# Editing an antibody Fv against a Desulfobacter sulfur relay protein

The binder covered a largely helical surface of a TusE/DsrC/DsvC family sulfur relay protein from Desulfobacter. This surface comprised an aromatic patch, an acidic helix face and a neighbouring region bearing lysines. All structures and binding effects were computational predictions, with no experimental measurements behind them.

Target sequence: MATLEFNGKTFEIDEDGFLLDYNMYNEEWVKYVQTQEGIDEMTDEHWKLVEVLQDYYEKNGIAPMVRVLSKLTKFKLKHIYELFPSGPGKGACKMAGLPKPTGCV

Starting antibody Fv: VH: QVQLVESGPALVKPTQTLTLTCSFSGFNMSFFGIAISWIRQPPGKALEWLALISYDDDKIYSSSLKTRLTISKDTSKSQVVLTMTNMDPVDTATYYCARARAYTESSPPNFHLWGRGTLVTVSS VL: QPVLTQPPSASGTPGQRVTISCSGSSSNIGAYTVSWYQQVPGTAPKLLIYGNYLWSSGVPDRFSGSKSATSASLAISGLQSEDEADYYCAAVDVSLGNAVVFGGGTKLTVL

Numbering is sequential along each chain. H: and L: mark the binder's heavy and light chains, and target residues have no prefix.

## Trial 1. H:F31 and H:A102

With F to Y at position H:31 and A to T at position H:102, the predicted bond with the target was far weaker than in the running best, the starting design. H:F31 in CDR-H1 had packed against Y22, Y25 and Q54, and H:A102 in CDR-H3 against W47 and E51. The variant could not be placed reliably. Threonine's branched side chain may have crowded W47, but the two edits were not separated.

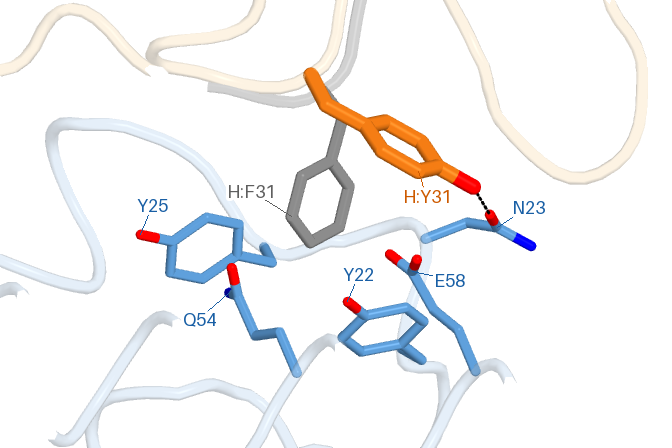
F to Y at H:31 near Y22, Y25 and Q54, with the old side chain gray, the new one orange and target residues blue. These views use one predicted model apiece and draw its polar contacts as dashes; the discussion ignores those that don't recur across predictions.

## Trial 2. H:F31, H:R101 and H:S107

The binder bearing F to Q at position H:31, R to Y at position H:101 and S to Y at position H:107 was predicted to underperform the running best by a wide margin. In CDR-H3, H:R101 had formed salt bridges with D55 and E58, hydrogen-bonded to Q54 and packed against E51, while H:S107 only grazed D44. No dependable pose emerged. Losing a positive charge on the acidic helix, or the ring beside Y22 and Y25, could have contributed.

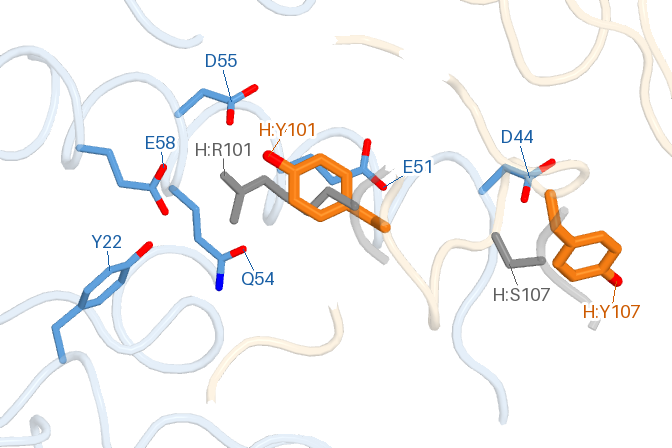
R to Y at H:101 and S to Y at H:107, laid onto the earlier pose near D44, D55 and E58.

## Trial 3. L:L54

The variant with L to P at position L:54 was expected to lose much of its affinity. This CDR-L2 leucine had rested against D44, K48 and F75, and the proline variant found no clear binding mode. A shorter side chain probably could not supply the same nonpolar packing, and proline may also have distorted the loop.

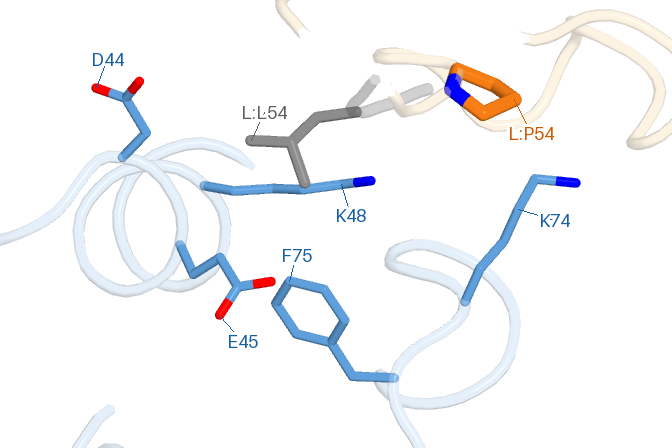
L to P at L:54, laid onto the earlier pose near D44, K48 and F75.

## Trial 4. H:F31 and H:F32

F to M at position H:31 with F to Y at position H:32 gave a far worse predicted binder. H:F32, also in CDR-H1, had lain against Y25, N26, E27, V30 and W47. The variant's placement was uncertain. A hydroxyl may have fitted poorly in that partly nonpolar site, or flexible methionine may have been a poor substitute for the neighbouring ring.

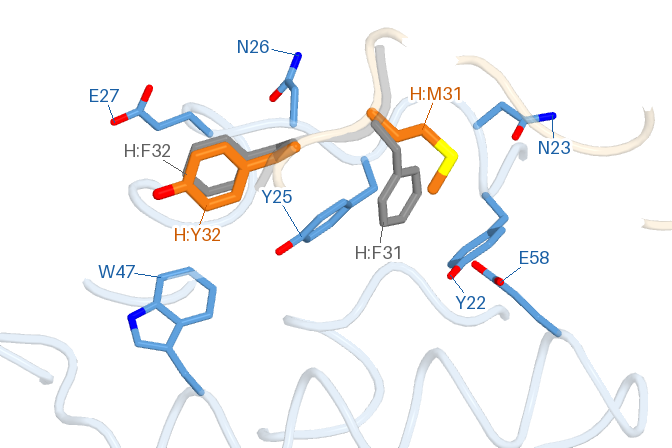
F to Y at H:32 and F to M at H:31, near Y22, Y25 and W47.

## Trial 5. H:F31

Introducing F to I at position H:31 was predicted to lower binding sharply. The packing on Y22, Y25 and Q54 gave way to an unresolved pose. Because isoleucine is also hydrophobic, this single edit suggested that a flat aromatic ring suited the target's tyrosines better than a branched aliphatic group.

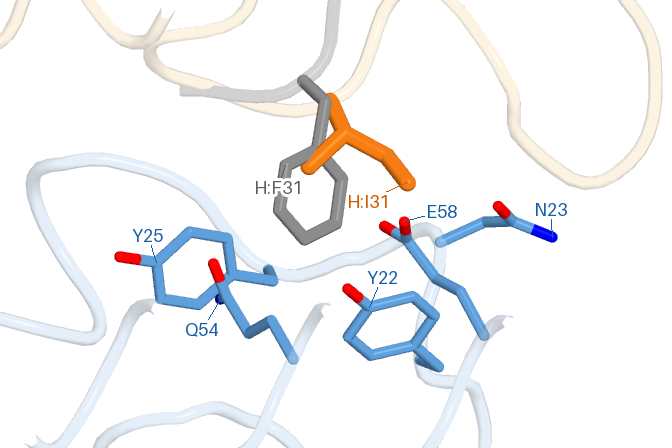
F to I at H:31, near Y22, Y25 and Q54.

## Trial 6. H:F32, H:R101 and H:A102

For F to L at position H:32, R to E at position H:101 and A to T at position H:102, computed binding was greatly weakened relative to the running best. No credible complex was obtained. Glutamate would be expected to repel D55 and E58, the arginine's former partners, although altered packing around W47 at the other two positions may also have mattered.

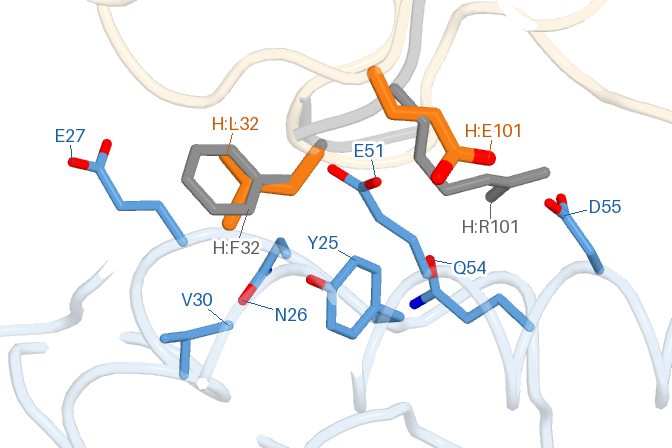
R to E at H:101 and F to L at H:32, laid onto the earlier pose near Y25, E51 and D55.

## Trial 7. H:F31, H:R101 and L:Y50

With F to L at position H:31, R to P at position H:101 and Y to K at position L:50, the modelled bond was far weaker than in the running best. The framework residue L:Y50 had packed against K48, so lysine there risked pairing like charges. The variant also lacked the H:31 ring and the arginine that bridged to the acidic helix. Its pose was indeterminate, and no single cause could be identified.

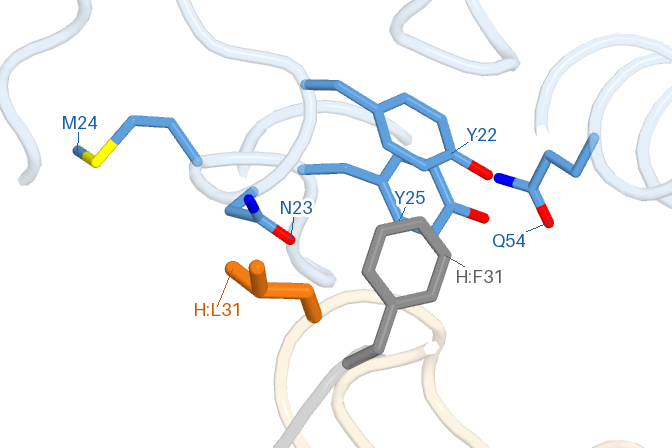
F to L at H:31, laid onto the earlier pose near Y22, Y25 and Q54.

## Trial 8. H:F32, H:R99 and L:G51

The binder bearing F to N at position H:32, R to K at position H:99 and G to F at position L:51 fell far short of the running best in the prediction. H:R99 in CDR-H3 had formed salt bridges with D55 and E58, and L:G51 in CDR-L2 had just brushed D44. The variant had no trustworthy pose. Lost aromatic packing, lysine's more limited hydrogen bonding and crowding near D44 were all possible causes.

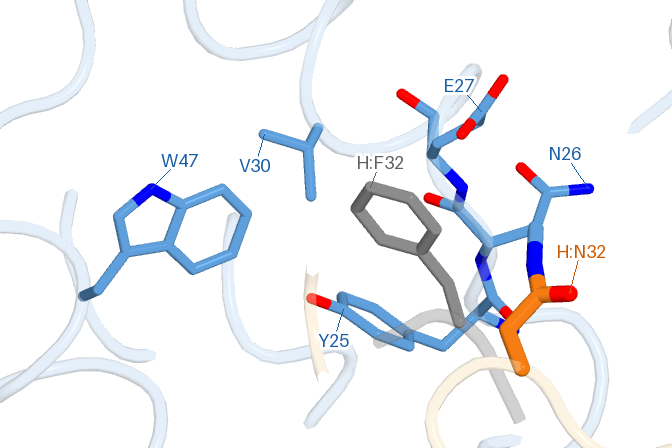
F to N at H:32, near Y25, V30 and W47.

## Trial 9. H:S107

The variant with S to L at position H:107 was predicted to lose affinity. The serine had made only marginal contact with D44, yet the leucine variant could not be positioned with confidence. A larger nonpolar group may have been unwelcome beside that carboxylate, though so slight a contact explained little.

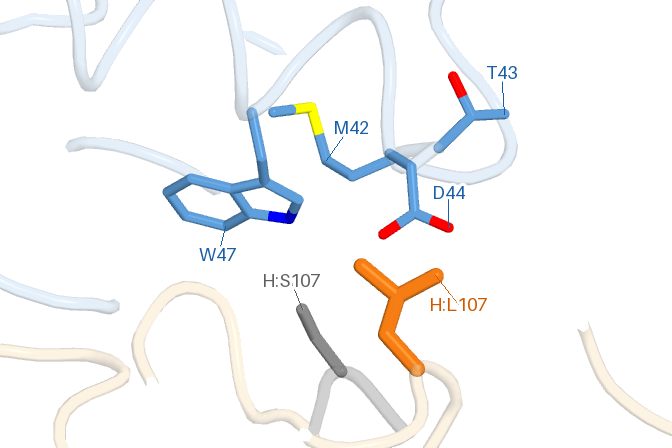
S to L at H:107, near T43, D44 and W47.

## Trial 10. H:F32

F to P at position H:32 produced a much worse predicted binder, with no well-defined pose. Proline removed the ring that had spanned Y25, V30 and W47, and it constrained the CDR-H1 backbone. Either effect could account for the loss.

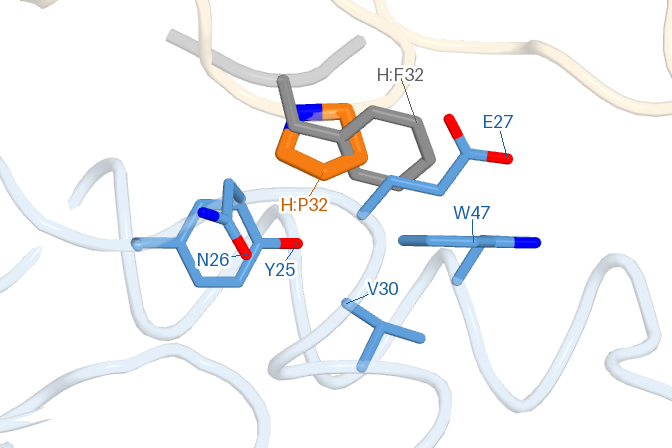
F to P at H:32, near Y25, V30 and W47.

## Trial 11. H:P108

Introducing P to F at position H:108 was expected to raise binding, and the variant became the running best. Neither residue at this CDR-H3 position touched the target consistently, but the pose shifted. H:Y103 gained a hydrogen bond to Y25 and packing on Y25 and V50. Meanwhile, H:R99 and H:R101 lost their salt bridges to D55, and L:Y50 left K48. The benefit was presumably indirect, perhaps through a change in loop shape.

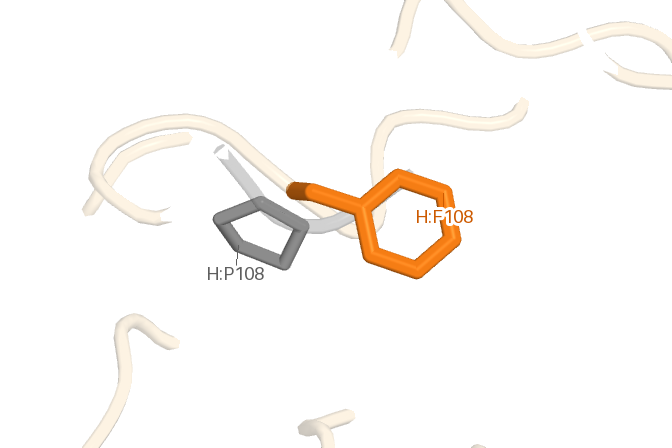
P to F at H:108, with the old binder laid onto the new pose and no target residue close enough to draw.

## Trial 12. H:F32, H:Y103 and H:N110

For F to A at position H:32, Y to A at position H:103 and N to Q at position H:110, predicted binding was greatly weakened relative to the running best. In CDR-H3, H:Y103 had hydrogen-bonded to Y25 and Q54 and packed on Y25, W47, V50 and E51, whereas H:N110 scarcely reached E51. The variant lacked a convincing pose. Stripping both rings from the aromatic patch was a likely explanation, although no edit was isolated.

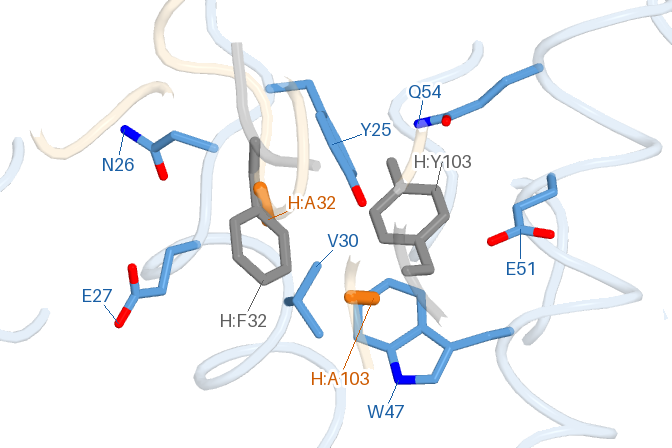
F to A at H:32 and Y to A at H:103, near Y25, W47 and Q54.

## Trial 13. H:S54 and H:P109

With S to Y at position H:54 and P to A at position H:109, the predicted bond was far stronger than in the running best, and both edits were carried forward. Neither position, in CDR-H2 and CDR-H3 respectively, contacted the target steadily before or after.

The pose moved again, restoring the salt bridges from H:R99 and H:R101 to D55 and the packing of L:Y50 on K48. H:F32 lost contact with W47, H:Y103 left V50, and H:T104 lost a hydrogen bond to D44. Better charge pairing may have outweighed these losses, but the gain could not be assigned to either edit.

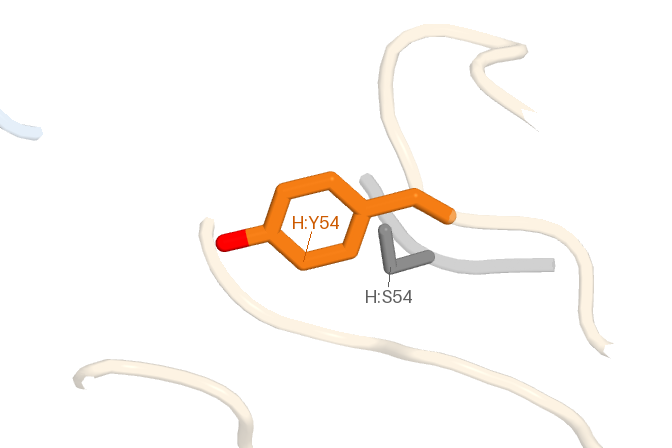
S to Y at H:54, with no target residue close enough to draw.

## Trial 14. H:M29

The binder bearing M to L at position H:29 was predicted to perform about like the running best and was not retained. Neither hydrophobic side chain at this CDR-H1 position had a lasting target contact. The hydrogen bond from H:Y103 to Y25 disappeared, apparently at little cost.

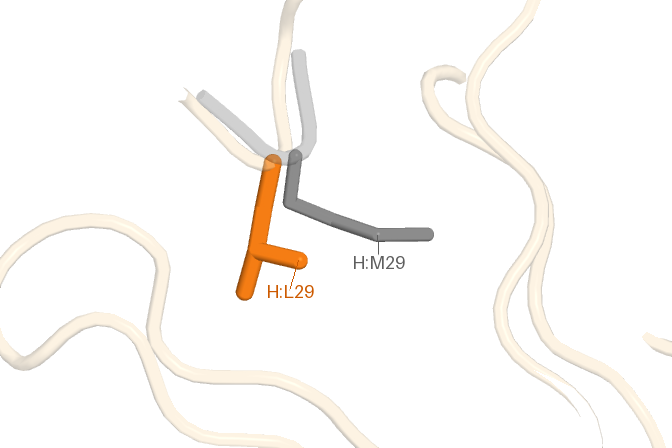
M to L at H:29, with no target residue close enough to draw.

## Trial 15. H:M29, H:F31 and H:D58

The variant with M to L at position H:29, F to Y at position H:31 and D to S at position H:58 was expected to gain affinity, and it became the running best. H:F31 had by then packed on Y22, N23, Y25 and Q54, whereas tyrosine packed only on Y22. H:29 and the CDR-H2 position H:58 remained without steady target contacts, so the contacts did not explain the gain.

The H:29 edit had been about neutral alone, which pointed to the other edits or their combination. Removing an aspartate might have eased repulsion from the acidic surface. Tyrosine at H:31 was evidently tolerated here, so trial 1 may have reflected its threonine or the earlier background.

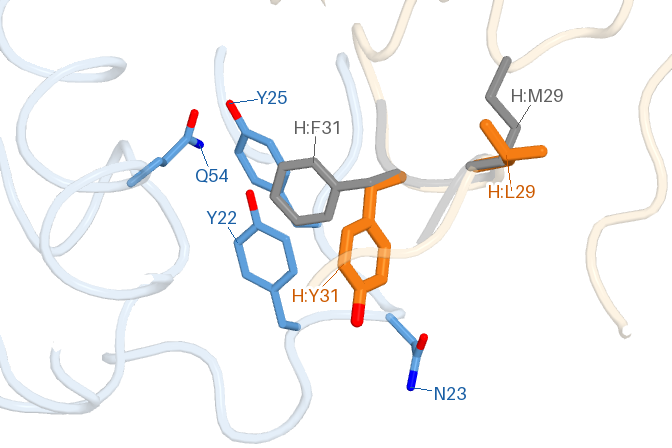
F to Y at H:31 and M to L at H:29, shown with Y22, N23, Y25 and Q54.

## Trial 16. H:Y103, L:Y53 and L:L54

Y to V at position H:103, Y to F at position L:53 and L to G at position L:54 together gave a far worse predicted binder, whose pose was unreliable. Valine could not reproduce the hydrogen bonds of H:Y103 to Y25 and Q54, and glycine left no side chain to meet D44, K48 and F75. L:Y53 in CDR-L2 had only skimmed E45. The first two losses seemed the likelier causes, though they were not separated.

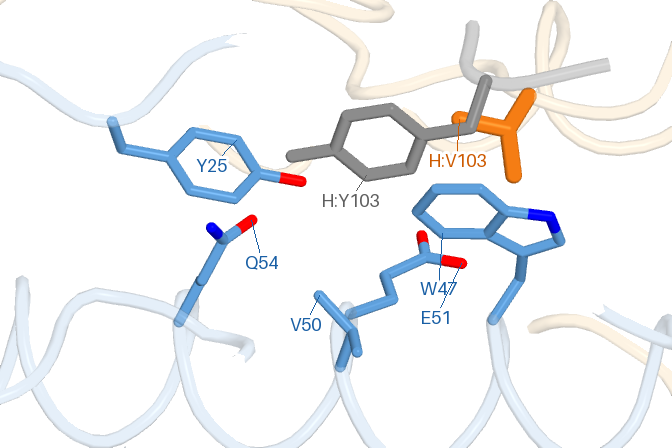
Y to V at H:103, near Y25, W47 and Q54.

## Final design and target preferences

The overall best design came from trial 15. It carried H:L29, H:Y31, H:Y54, H:S58, H:F108 and H:A109, had a confidently modelled interface, and was predicted to bind far better than the start.

Final sequence: VH: QVQLVESGPALVKPTQTLTLTCSFSGFNLSYFGIAISWIRQPPGKALEWLALIYYDDSKIYSSSLKTRLTISKDTSKSQVVLTMTNMDPVDTATYYCARARAYTESSFANFHLWGRGTLVTVSS VL: QPVLTQPPSASGTPGQRVTISCSGSSSNIGAYTVSWYQQVPGTAPKLLIYGNYLWSSGVPDRFSGSKSATSASLAISGLQSEDEADYYCAAVDVSLGNAVVFGGGTKLTVL

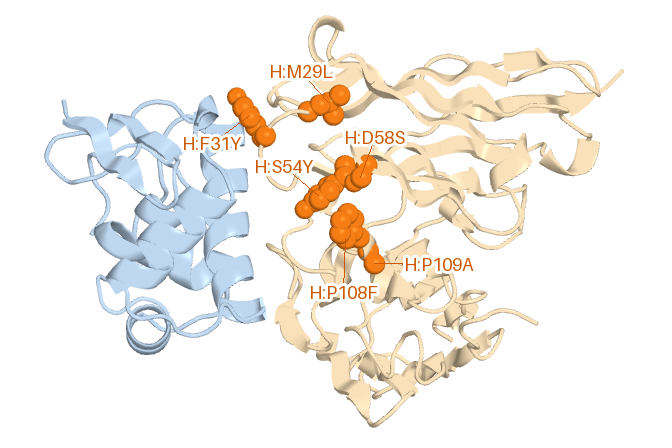
The final complex, with the target pale blue, the binder pale orange and side chains differing from the start as orange spheres.

The predictions favored aromatic side chains over the target's aromatic patch: Y or F at H:31 against Y22, F at H:32 against Y25, N26 and E27, and Y at H:103 to pack on W47 and hydrogen-bond to Y25 and Q54. They also favored arginines at H:99 and H:101 facing D55 and E58, although these and H:Y103 were only replaced alongside other edits. On the light chain, the preferred design kept L:L54 against D44, K48 and F75 and L:Y50 against K48. The backbones of L:W55 and L:V59 hydrogen-bonded to K48 and K74 respectively, and L:D61 paired with K74.

The predictions argued against isoleucine at H:31, proline at H:32 or L:54, leucine at H:107 and, less directly, placing like charges opposite each other. They favored preserving the chemistry of the contacting residues while varying nearby loop positions, including the prolines at H:108 and H:109.